# Side-chain replacements in a minibinder for pyridoxamine 5'-phosphate oxidase

The target is pyridoxamine 5'-phosphate oxidase from Microbacteriaceae, possibly a single domain of it.

Target sequence: MNPLSAALPEAEWSPQGPVLELPDDQSWERLRERSLGHLGVSVDGQPEIYPVNYVCDRQTVLFRTAAGEKLRDLMINRRVAFEVDAEVENGTWSVVVSGRASVLPEEPPLSVELRDSMPPWIPTQEAIWVCIVAEHIRGRQFEHHLPIGRI

Starting binder sequence: RIEYRRERVDDKLVYLIKLSDDGNEVYFVNGFKQDDDGDYYIVYAYDSDDPEEAREVFEELIEQ

Backbone model:
Amino acid sequence: MNPLSAALPEAEWSPQGPVLELPDDQSWERLRERSLGHLGVSVDGQPEIYPVNYVCDRQTVLFRTAAGEKLRDLMINRRVAFEVDAEVENGTWSVVVSGRASVLPEEPPLSVELRDSMPPWIPTQEAIWVCIVAEHIRGRQFEHHLPIGRI
Amino acid sequence: RIEYRRERVDDKLVYLIKLSDDGNEVYFVNGFKQDDDGDYYIVYAYDSDDPEEAREVFEELIEQ
């Protein structure tokens, strides 16, 4: 035990305050509150990042994609990462899901509420549903510090 | 580009899916279960480049 480990410089505001690891349940709660995330795919060692609108169902991330570069990448490599972050009143959080992408049938047996949660301005003609069943989820929160005595 | 075969076993739906594009093929096996409200949710997802492997996984799941 070392009580002097807290020898302090002047208090200073930092957006990169202490990092808190979120329990898995809290990480999933963060994902359920948002609708835009980033899909990471790697083909022949080249990473690609795609924005996707998504919904969560239990421990599964679901999104739609049309034919194109994203779908072709997934046909080559189904291992993916999926990341969401957001600023909140007293900090920023980030959640990363790792797992494998799987294509669903054209009319998947998902609840109407879940299918209708996607924004209507996204072209859905010929789009397919893709799910990511999480193998690992990791949430982190960076708290902002407010300087004491400021106006 | 998506072809599938589906089997219903009790409260589960199991799909064997073939995704093809320009001579490339990938296969998926998806399992859905029904919750207490009657809504389906995914409980199983498997991918393979090998059609025989995917078919064997599909048949194993529907025998349960």

All structures and outcomes here are computed predictions, and none has been measured experimentally.

## Trial 1: Leu19→Ile, Glu25→Asn, Asp49→Lys

With Leu19→Ile, Glu25→Asn and Asp49→Lys, the binder ranks far below the starting design, which remains the incumbent. Ile19, on the binder's second strand, keeps target Met75 and adds Val103, while Asn25 gives up only a marginal contact. Loop residue Asp49, however, forms a salt bridge with target Arg78, and lysine puts a like charge there instead. Repulsion is the likeliest cause, although the replacements are not separated.

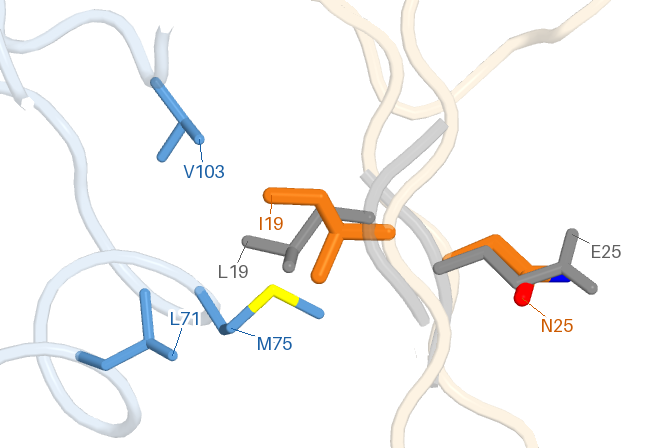
Leu19→Ile and Glu25→Asn near target Leu71, Met75 and Val103, with old side chains gray, new ones orange and target residues blue. Here and below, any dashes link polar atoms that lie close in one sampled model; the description keeps to bonds found in a majority of the models.

## Trial 2: Ile17→Ala, Phe28→Tyr, Asp47→Gln

Combining Ile17→Ala, Phe28→Tyr and Asp47→Gln scores far below the incumbent. No reliable binding mode emerges, so only the old contacts offer clues. Ile17 rests on target Leu104 and Pro105, Phe28 on Arg78, Ser102 and Val103, and Asp47 pairs with Arg78 and Arg100. Lost nonpolar bulk and lost charge are both plausible causes.

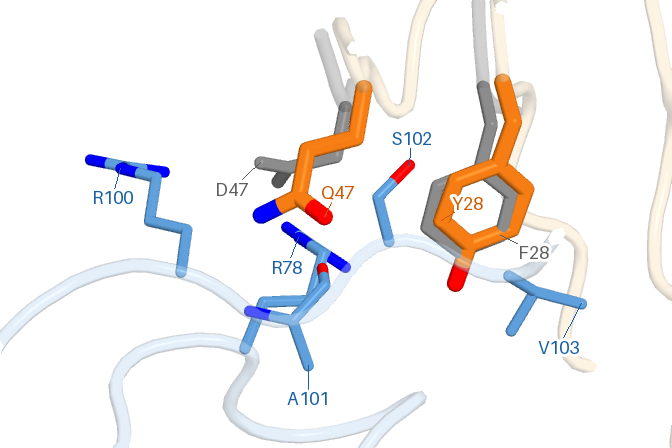
Phe28→Tyr and Asp47→Gln with target Arg78, Arg100, Ser102 and Val103.

## Trial 3: Val26→Glu, Ala45→Leu, Asp47→Asn

The modelled interface deteriorates sharply with Val26→Glu, Ala45→Leu and Asp47→Asn. Again the binder's placement is uncertain. Asparagine resembles aspartate in shape but cannot form its salt bridges. Glutamate adds charge where Val26 meets target Met75 and Arg78, and leucine may crowd the spot where Ala45 grazes target Ser102, Cys131 and Val133.

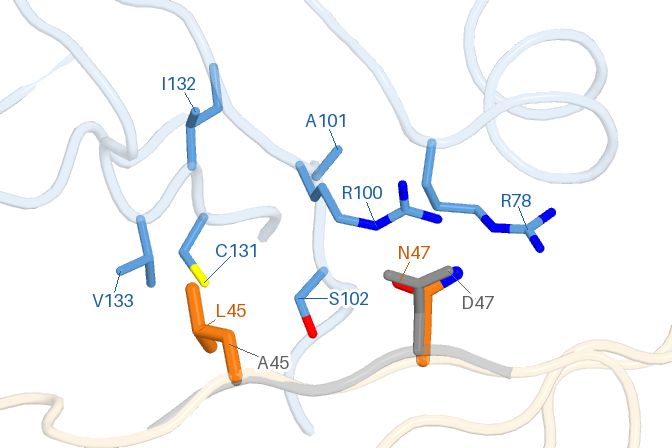
Asp47→Asn and Ala45→Leu, superimposed on the incumbent's pose, near target Arg78, Arg100, Cys131 and Val133.

## Trial 4: Phe32→Trp, Asp35→Glu, Asp39→Asn

The variant carrying Phe32→Trp, Asp35→Glu and Asp39→Asn ranks about level with the incumbent and is not kept. Trp32 extends from target Pro109 and Leu110 to Leu104 and Pro108. Glu35 preserves the salt bridge to target Arg58, and Asn39 still meets Ser111. The wider contact brings no evident gain.

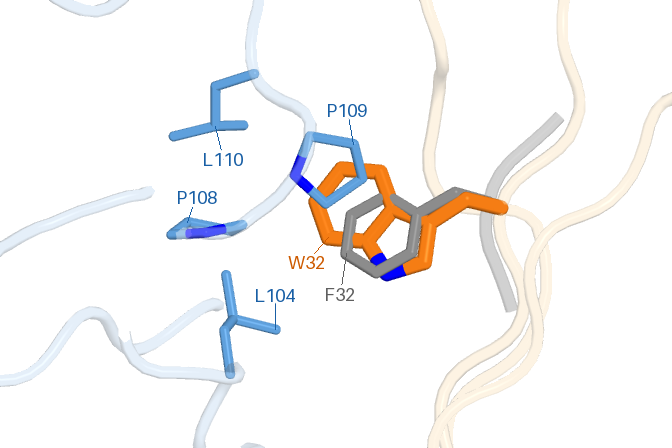
Phe32→Trp beside target Leu104, Pro108, Pro109 and Leu110.

## Trial 5: Tyr15→Phe, Phe28→His

Predicted affinity decreases steeply with Tyr15→Phe and Phe28→His. Phe15 retains target Pro105 and Pro109. His28, on the third strand, gains hydrogen bonds to target Ser102 and the Val103 backbone but loses Arg78. A smaller, more polar ring may cover this strand less well, though the missing Tyr15 hydroxyl could also matter.

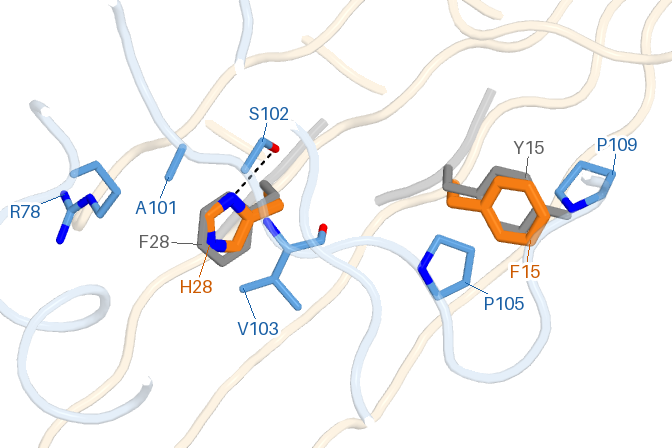
Phe28→His and Tyr15→Phe with target Arg78, Ser102, Val103, Pro105 and Pro109.

## Trial 6: Ile2→Gln, Ile42→Leu

With Ile2→Gln and Ile42→Leu, the design ranks higher and becomes the incumbent. On the first strand, Ile2 offers only packing, against target Glu106 and Ile128. Gln2 lies along target Pro105 and Glu106 and hydrogen-bonds to the backbone of Leu104 and Glu106. Leu42 keeps target Cys131 but releases Thr60. An amide satisfying the loop's exposed backbone is an attractive explanation, but the gain belongs to the pair.

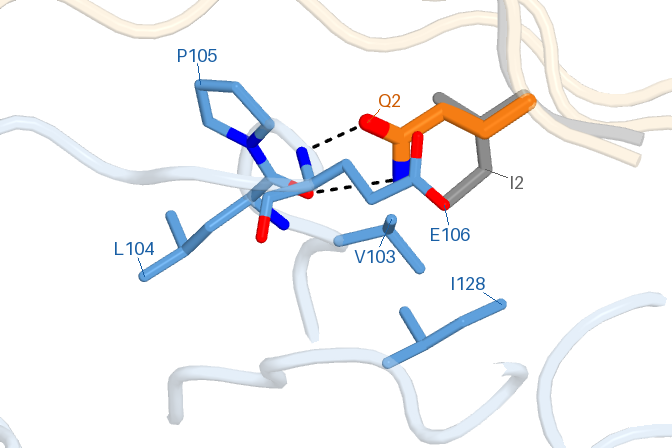
Ile2→Gln beside target Leu104, Pro105, Glu106 and Ile128.

## Trial 7: Asn24→Leu, Phe28→Tyr, Asn30→Gln

The modelled interface improves with Asn24→Leu, Phe28→Tyr and Asn30→Gln, and all three are carried forward on the third strand. Asn24 only brushes target Met75, whereas Leu24 settles against Arg72, Met75 and Ile76 on that helix. The longer Gln30 keeps the hydrogen bond to target Ser102, adds one to the Val103 backbone and touches Leu104. Tyr28 holds Ser102 and Val103 but loses Arg78.

Binder Asp21 also gains a backbone hydrogen bond to target Arg72. Better helix coverage and longer polar reach probably both help. Tyr28 is tolerated here, which shifts suspicion in trial 2 toward the other replacements.

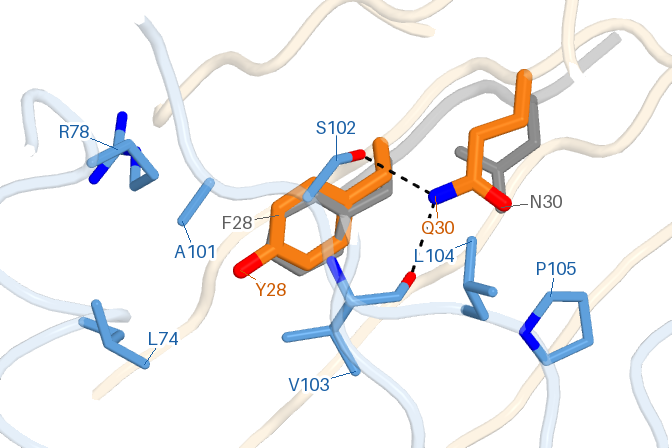
Phe28→Tyr and Asn30→Gln with target Arg78, Ser102, Val103 and Leu104.

## Trial 8: Arg8→Lys, Asp21→Phe, Glu63→Ala

Arg8→Lys, Asp21→Phe and Glu63→Ala leave the ranking essentially unchanged, and the incumbent stays. Binder positions 8 and 63 make no lasting target contact. Phe21 trades aspartate's salt bridge and backbone hydrogen bond with target Arg72 for packing across Ala67, Gly68, Leu71, Arg72 and Met75. Binder Asp22 takes over the salt bridge, while Gln30 loses its bond to target Ser102. Gains and losses may cancel.

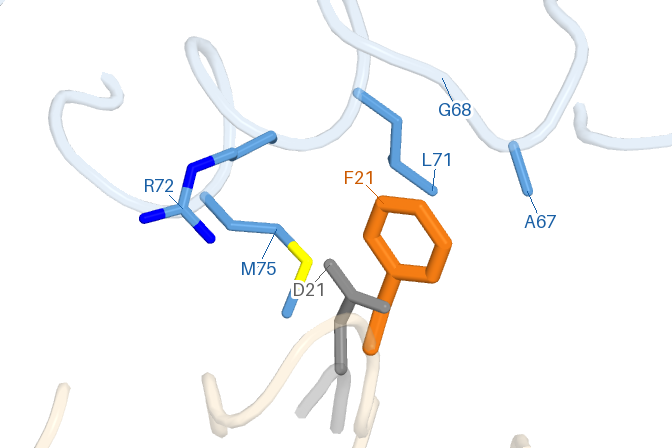
Asp21→Phe against target Ala67, Gly68, Leu71, Arg72 and Met75.

## Trial 9: Lys12→Arg, Asp21→Phe

Pairing Lys12→Arg with Asp21→Phe scores on a par with the incumbent and is not adopted. Neither side chain at position 12 engages the target steadily. Phe21 covers the same patch, Asp22 again pairs with target Arg72, and Gln30 again releases Ser102. The exchange at position 21 therefore looks neutral in itself.

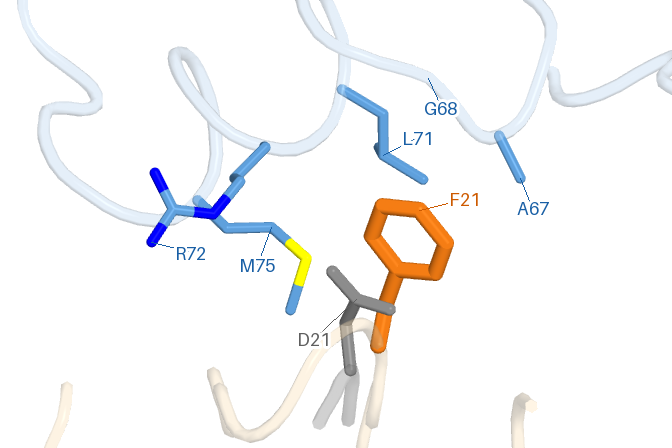
Asp21→Phe near target Ala67, Gly68, Leu71, Arg72 and Met75.

## Trial 10: Tyr15→Met, Tyr41→Trp

The binder ranks lower with Tyr15→Met and Tyr41→Trp. Tyr15 spans target Pro105 and Pro109, but methionine reaches only Pro105. Trp41 lies against target Arg58 just as tyrosine does. Aromatic faces pack well on proline rings, so losing the ring at position 15 is the more apparent cost.

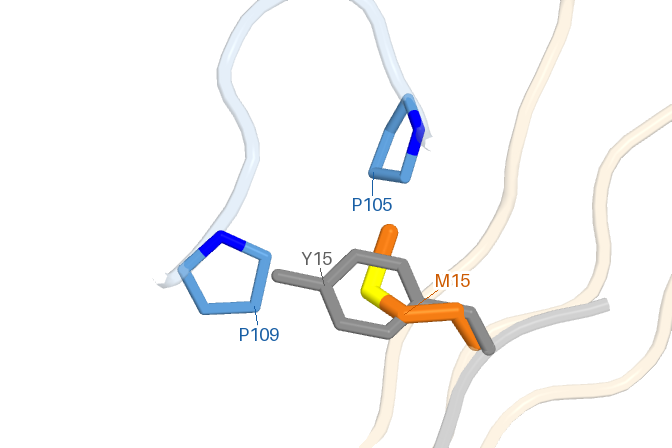
Tyr15→Met beside target Pro105 and Pro109.

## Trial 11: Leu19→Phe, Ser48→Gly

With Leu19→Phe and Ser48→Gly, predicted affinity decreases. Phe19 adds target Leu71 and Ile128 to leucine's partners, Met75 and Val103, yet binder Gln30 loses its bond to Ser102. Position 48 only skims target Arg78 in either form. The contacts give no clear explanation, though the ring might be too bulky or glycine might loosen the fourth strand.

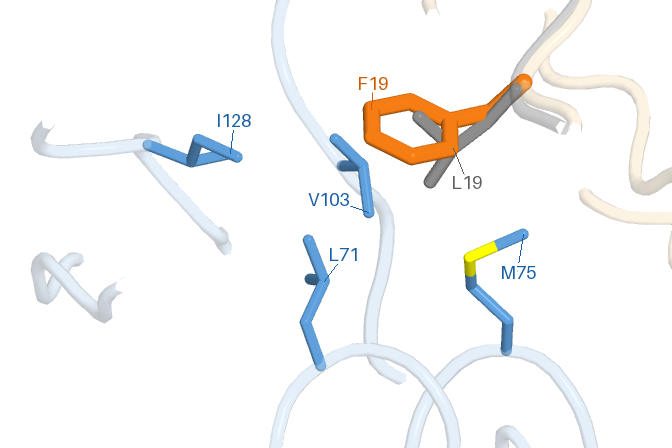
Leu19→Phe among target Leu71, Met75, Val103 and Ile128.

## Trial 12: Ile17→Val, Asp21→Phe

Ile17→Val with Asp21→Phe makes no appreciable difference to the ranking, so neither is retained. The shorter Val17 still reaches target Pro105. Phe21 spreads over the same patch as before, and binder Asp22 engages target Arg72 as Leu24 loses it. Contacts seem to be redistributed without net benefit.

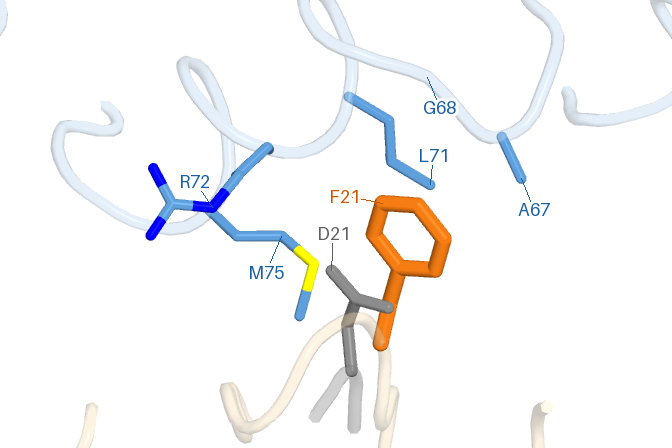
Asp21→Phe with target Ala67, Gly68, Leu71, Arg72 and Met75.

## Trial 13: Leu19→Phe, Asp35→Glu, Asp47→Phe

The combination of Leu19→Phe, Asp35→Glu and Asp47→Phe scores far below the incumbent. It yields no dependable arrangement on the target. Phe19 and Glu35 have each appeared in complexes with defined contacts, which points to the loss of Asp47 and its salt bridges to target Arg78 and Arg100. Glutamine, asparagine and phenylalanine all remove that charge and all accompany an uncertain pose, though never as lone replacements.

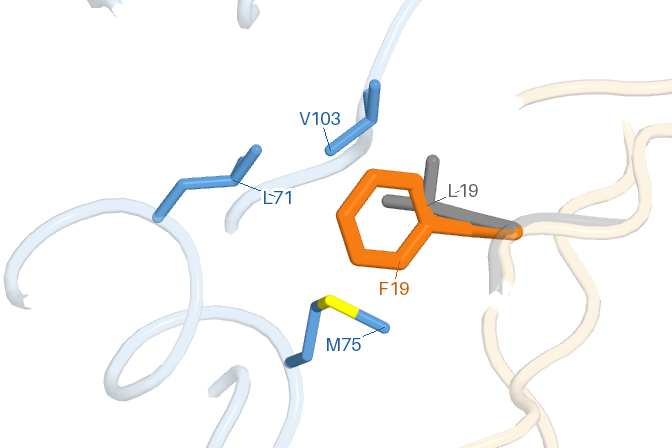
Leu19→Phe, overlaid on the incumbent's pose, near target Leu71, Met75 and Val103.

## Trial 14: Phe32→Trp, Gln34→Glu

Predicted affinity holds roughly steady with Phe32→Trp and Gln34→Glu, and the incumbent stands. Trp32 adds target Leu104 and Leu110 to Pro109, while position 34 stays clear of the interface. Meanwhile binder Leu13, Leu24 and Gln30 lose target Pro109, Ile76 and Leu104, respectively. As in trial 4, the larger ring fits without apparent advantage.

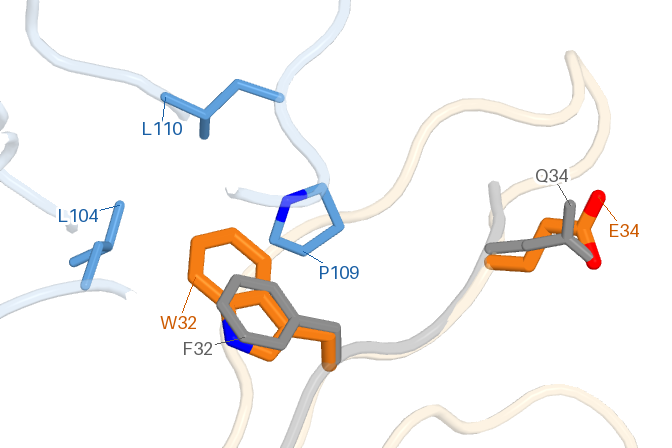
Phe32→Trp and Gln34→Glu with target Leu104, Pro109 and Leu110.

## Trial 15: Ile17→Val, Ser20→Thr, Asp21→Phe

With Ile17→Val, Ser20→Thr and Asp21→Phe, the design scores about the same and is set aside. Val17 keeps target Pro105, and Thr20, like serine, only grazes Met75. Phe21 makes its familiar contacts while Asp22 pairs with target Arg72. No binder contact elsewhere is lost this time, yet the broader packing still brings no gain.

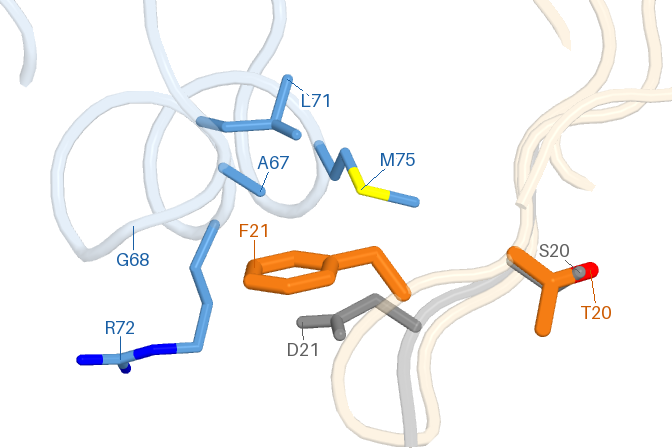
Asp21→Phe and Ser20→Thr near target Leu71, Arg72 and Met75.

## Trial 16: Tyr4→Phe, Leu24→Tyr, Tyr40→Lys

The modelled interface deteriorates markedly with Tyr4→Phe, Leu24→Tyr and Tyr40→Lys. Phe4 loses tyrosine's contact with target Pro105. Tyr24 keeps target Arg72 and Ile76 but leaves Met75, and binder Asp21 loses its backbone bond to Arg72. Lys40 still touches target Pro109, but with a charged chain in place of a ring. Both loop and helix contacts appear weakened, so no single replacement can be blamed.

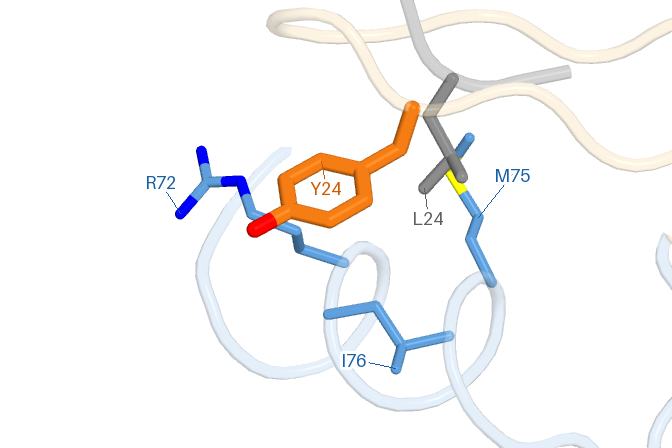
Leu24→Tyr beside target Arg72, Met75 and Ile76.

## Trial 17: Val26→Glu, Asp39→Glu, Leu42→His

Together, Val26→Glu, Asp39→Glu and Leu42→His rank below the incumbent. Glu26 keeps target Met75 but loses Arg78 rather than pairing with it, and binder Asp49 also loses its bridge to that arginine. His42 shifts from target Cys131 to Thr60, and Glu39 retains only a faint touch on Ser111. Polar groups probably suit the packing roles of positions 26 and 42 poorly.

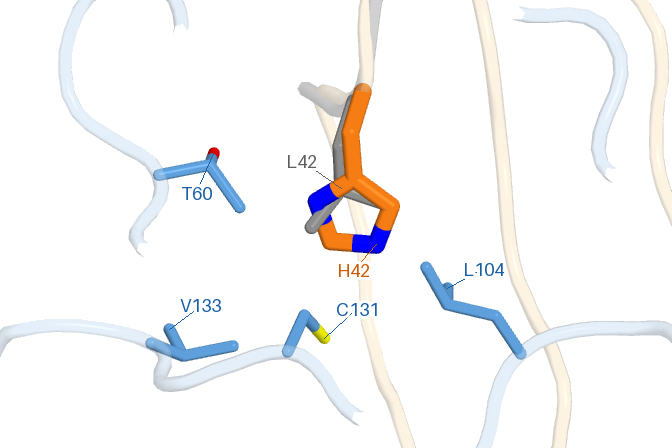
Leu42→His with target Thr60, Leu104, Cys131 and Val133.

## Trial 18: Leu13→Met, Tyr15→Leu, Val26→Glu

Predicted affinity decreases greatly with Leu13→Met, Tyr15→Leu and Val26→Glu. The binder shifts, and none of the new side chains holds a lasting contact. Positions 13 and 15 leave the target's proline-rich loop, position 26 leaves Met75 and Arg78, and Gln2 loses its hydrogen bonds to the target backbone. Binder Tyr28 and Gln30 meet target Pro105 instead. The original side chains may jointly keep the sheet aligned.

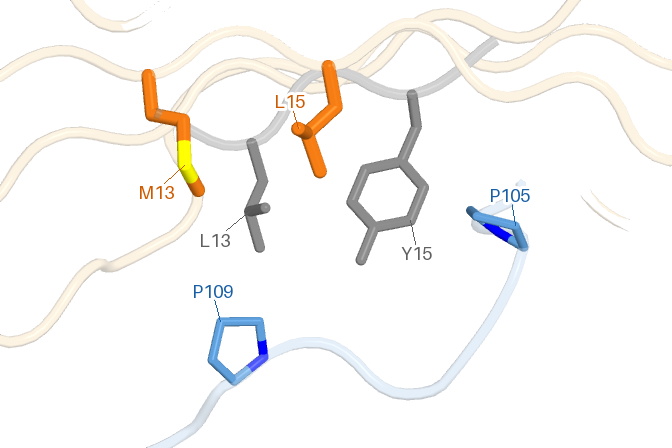
Tyr15→Leu and Leu13→Met near target Pro105 and Pro109.

## Trial 19: Leu19→Val, Asp21→Phe

Leu19→Val and Asp21→Phe give a ranking comparable to the incumbent's and are not taken up. Val19 preserves contact with target Met75 and Val103, suggesting that a smaller aliphatic group suffices. Phe21 repeats its exchange, with Asp22 bridging to target Arg72 and Gln30 releasing Ser102.

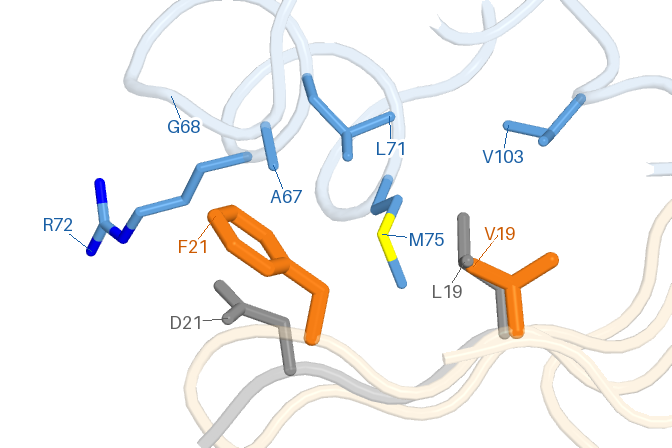
Asp21→Phe and Leu19→Val with target Leu71, Arg72, Met75 and Val103.

## The resulting design

The best design is that of trial 7, carrying Ile2→Gln, Asn24→Leu, Phe28→Tyr, Asn30→Gln and Ile42→Leu. It ranks higher than the starting binder, and its interface is predicted with confidence.

Final binder sequence: RQEYRRERVDDKLVYLIKLSDDGLEVYYVQGFKQDDDGDYYLVYAYDSDDPEEAREVFEELIEQ

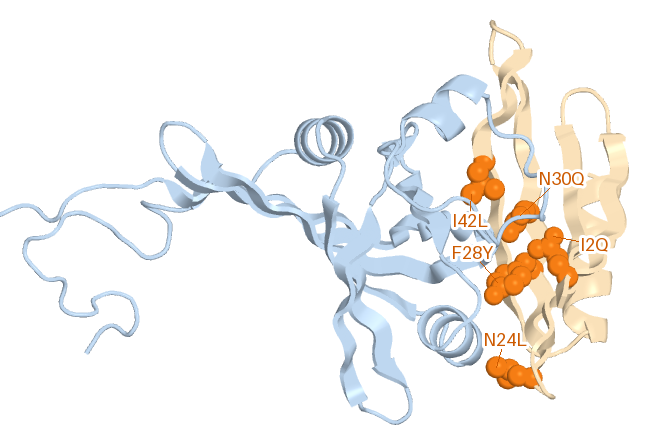
The whole final complex, with the target pale blue, the binder pale orange and side chains that differ from the start as orange spheres.

## What the target wants from a binder

The predictions favor acidic side chains facing the target's arginines: binder Asp47 for Arg78 and Arg100, Asp49 for Arg78, and either acid at position 35 for Arg58. Target Arg72 can pair with Asp21, or with Asp22 when position 21 is phenylalanine.

Around target Met75, they favor compact aliphatic groups, namely Leu24, Val26 and leucine or valine at position 19. Leu42 supplies similar packing on target Cys131. The loop bearing target Pro105 and Pro109 suits binder rings at positions 4, 15, 32 and 40, supported by Leu13 and isoleucine or valine at 17. Along target Ser102 to Glu106, the favored design combines Tyr28 with Gln2 and Gln30, whose amides reach the backbone.

The predictions disfavor variants with a neutral residue at 47, lysine at 49, glutamate at 26, histidine at 28 or 42, or a replacement for Tyr15, although each comes with other changes. Larger rings at 19, 21 and 32 touch more of the target without raising predicted affinity.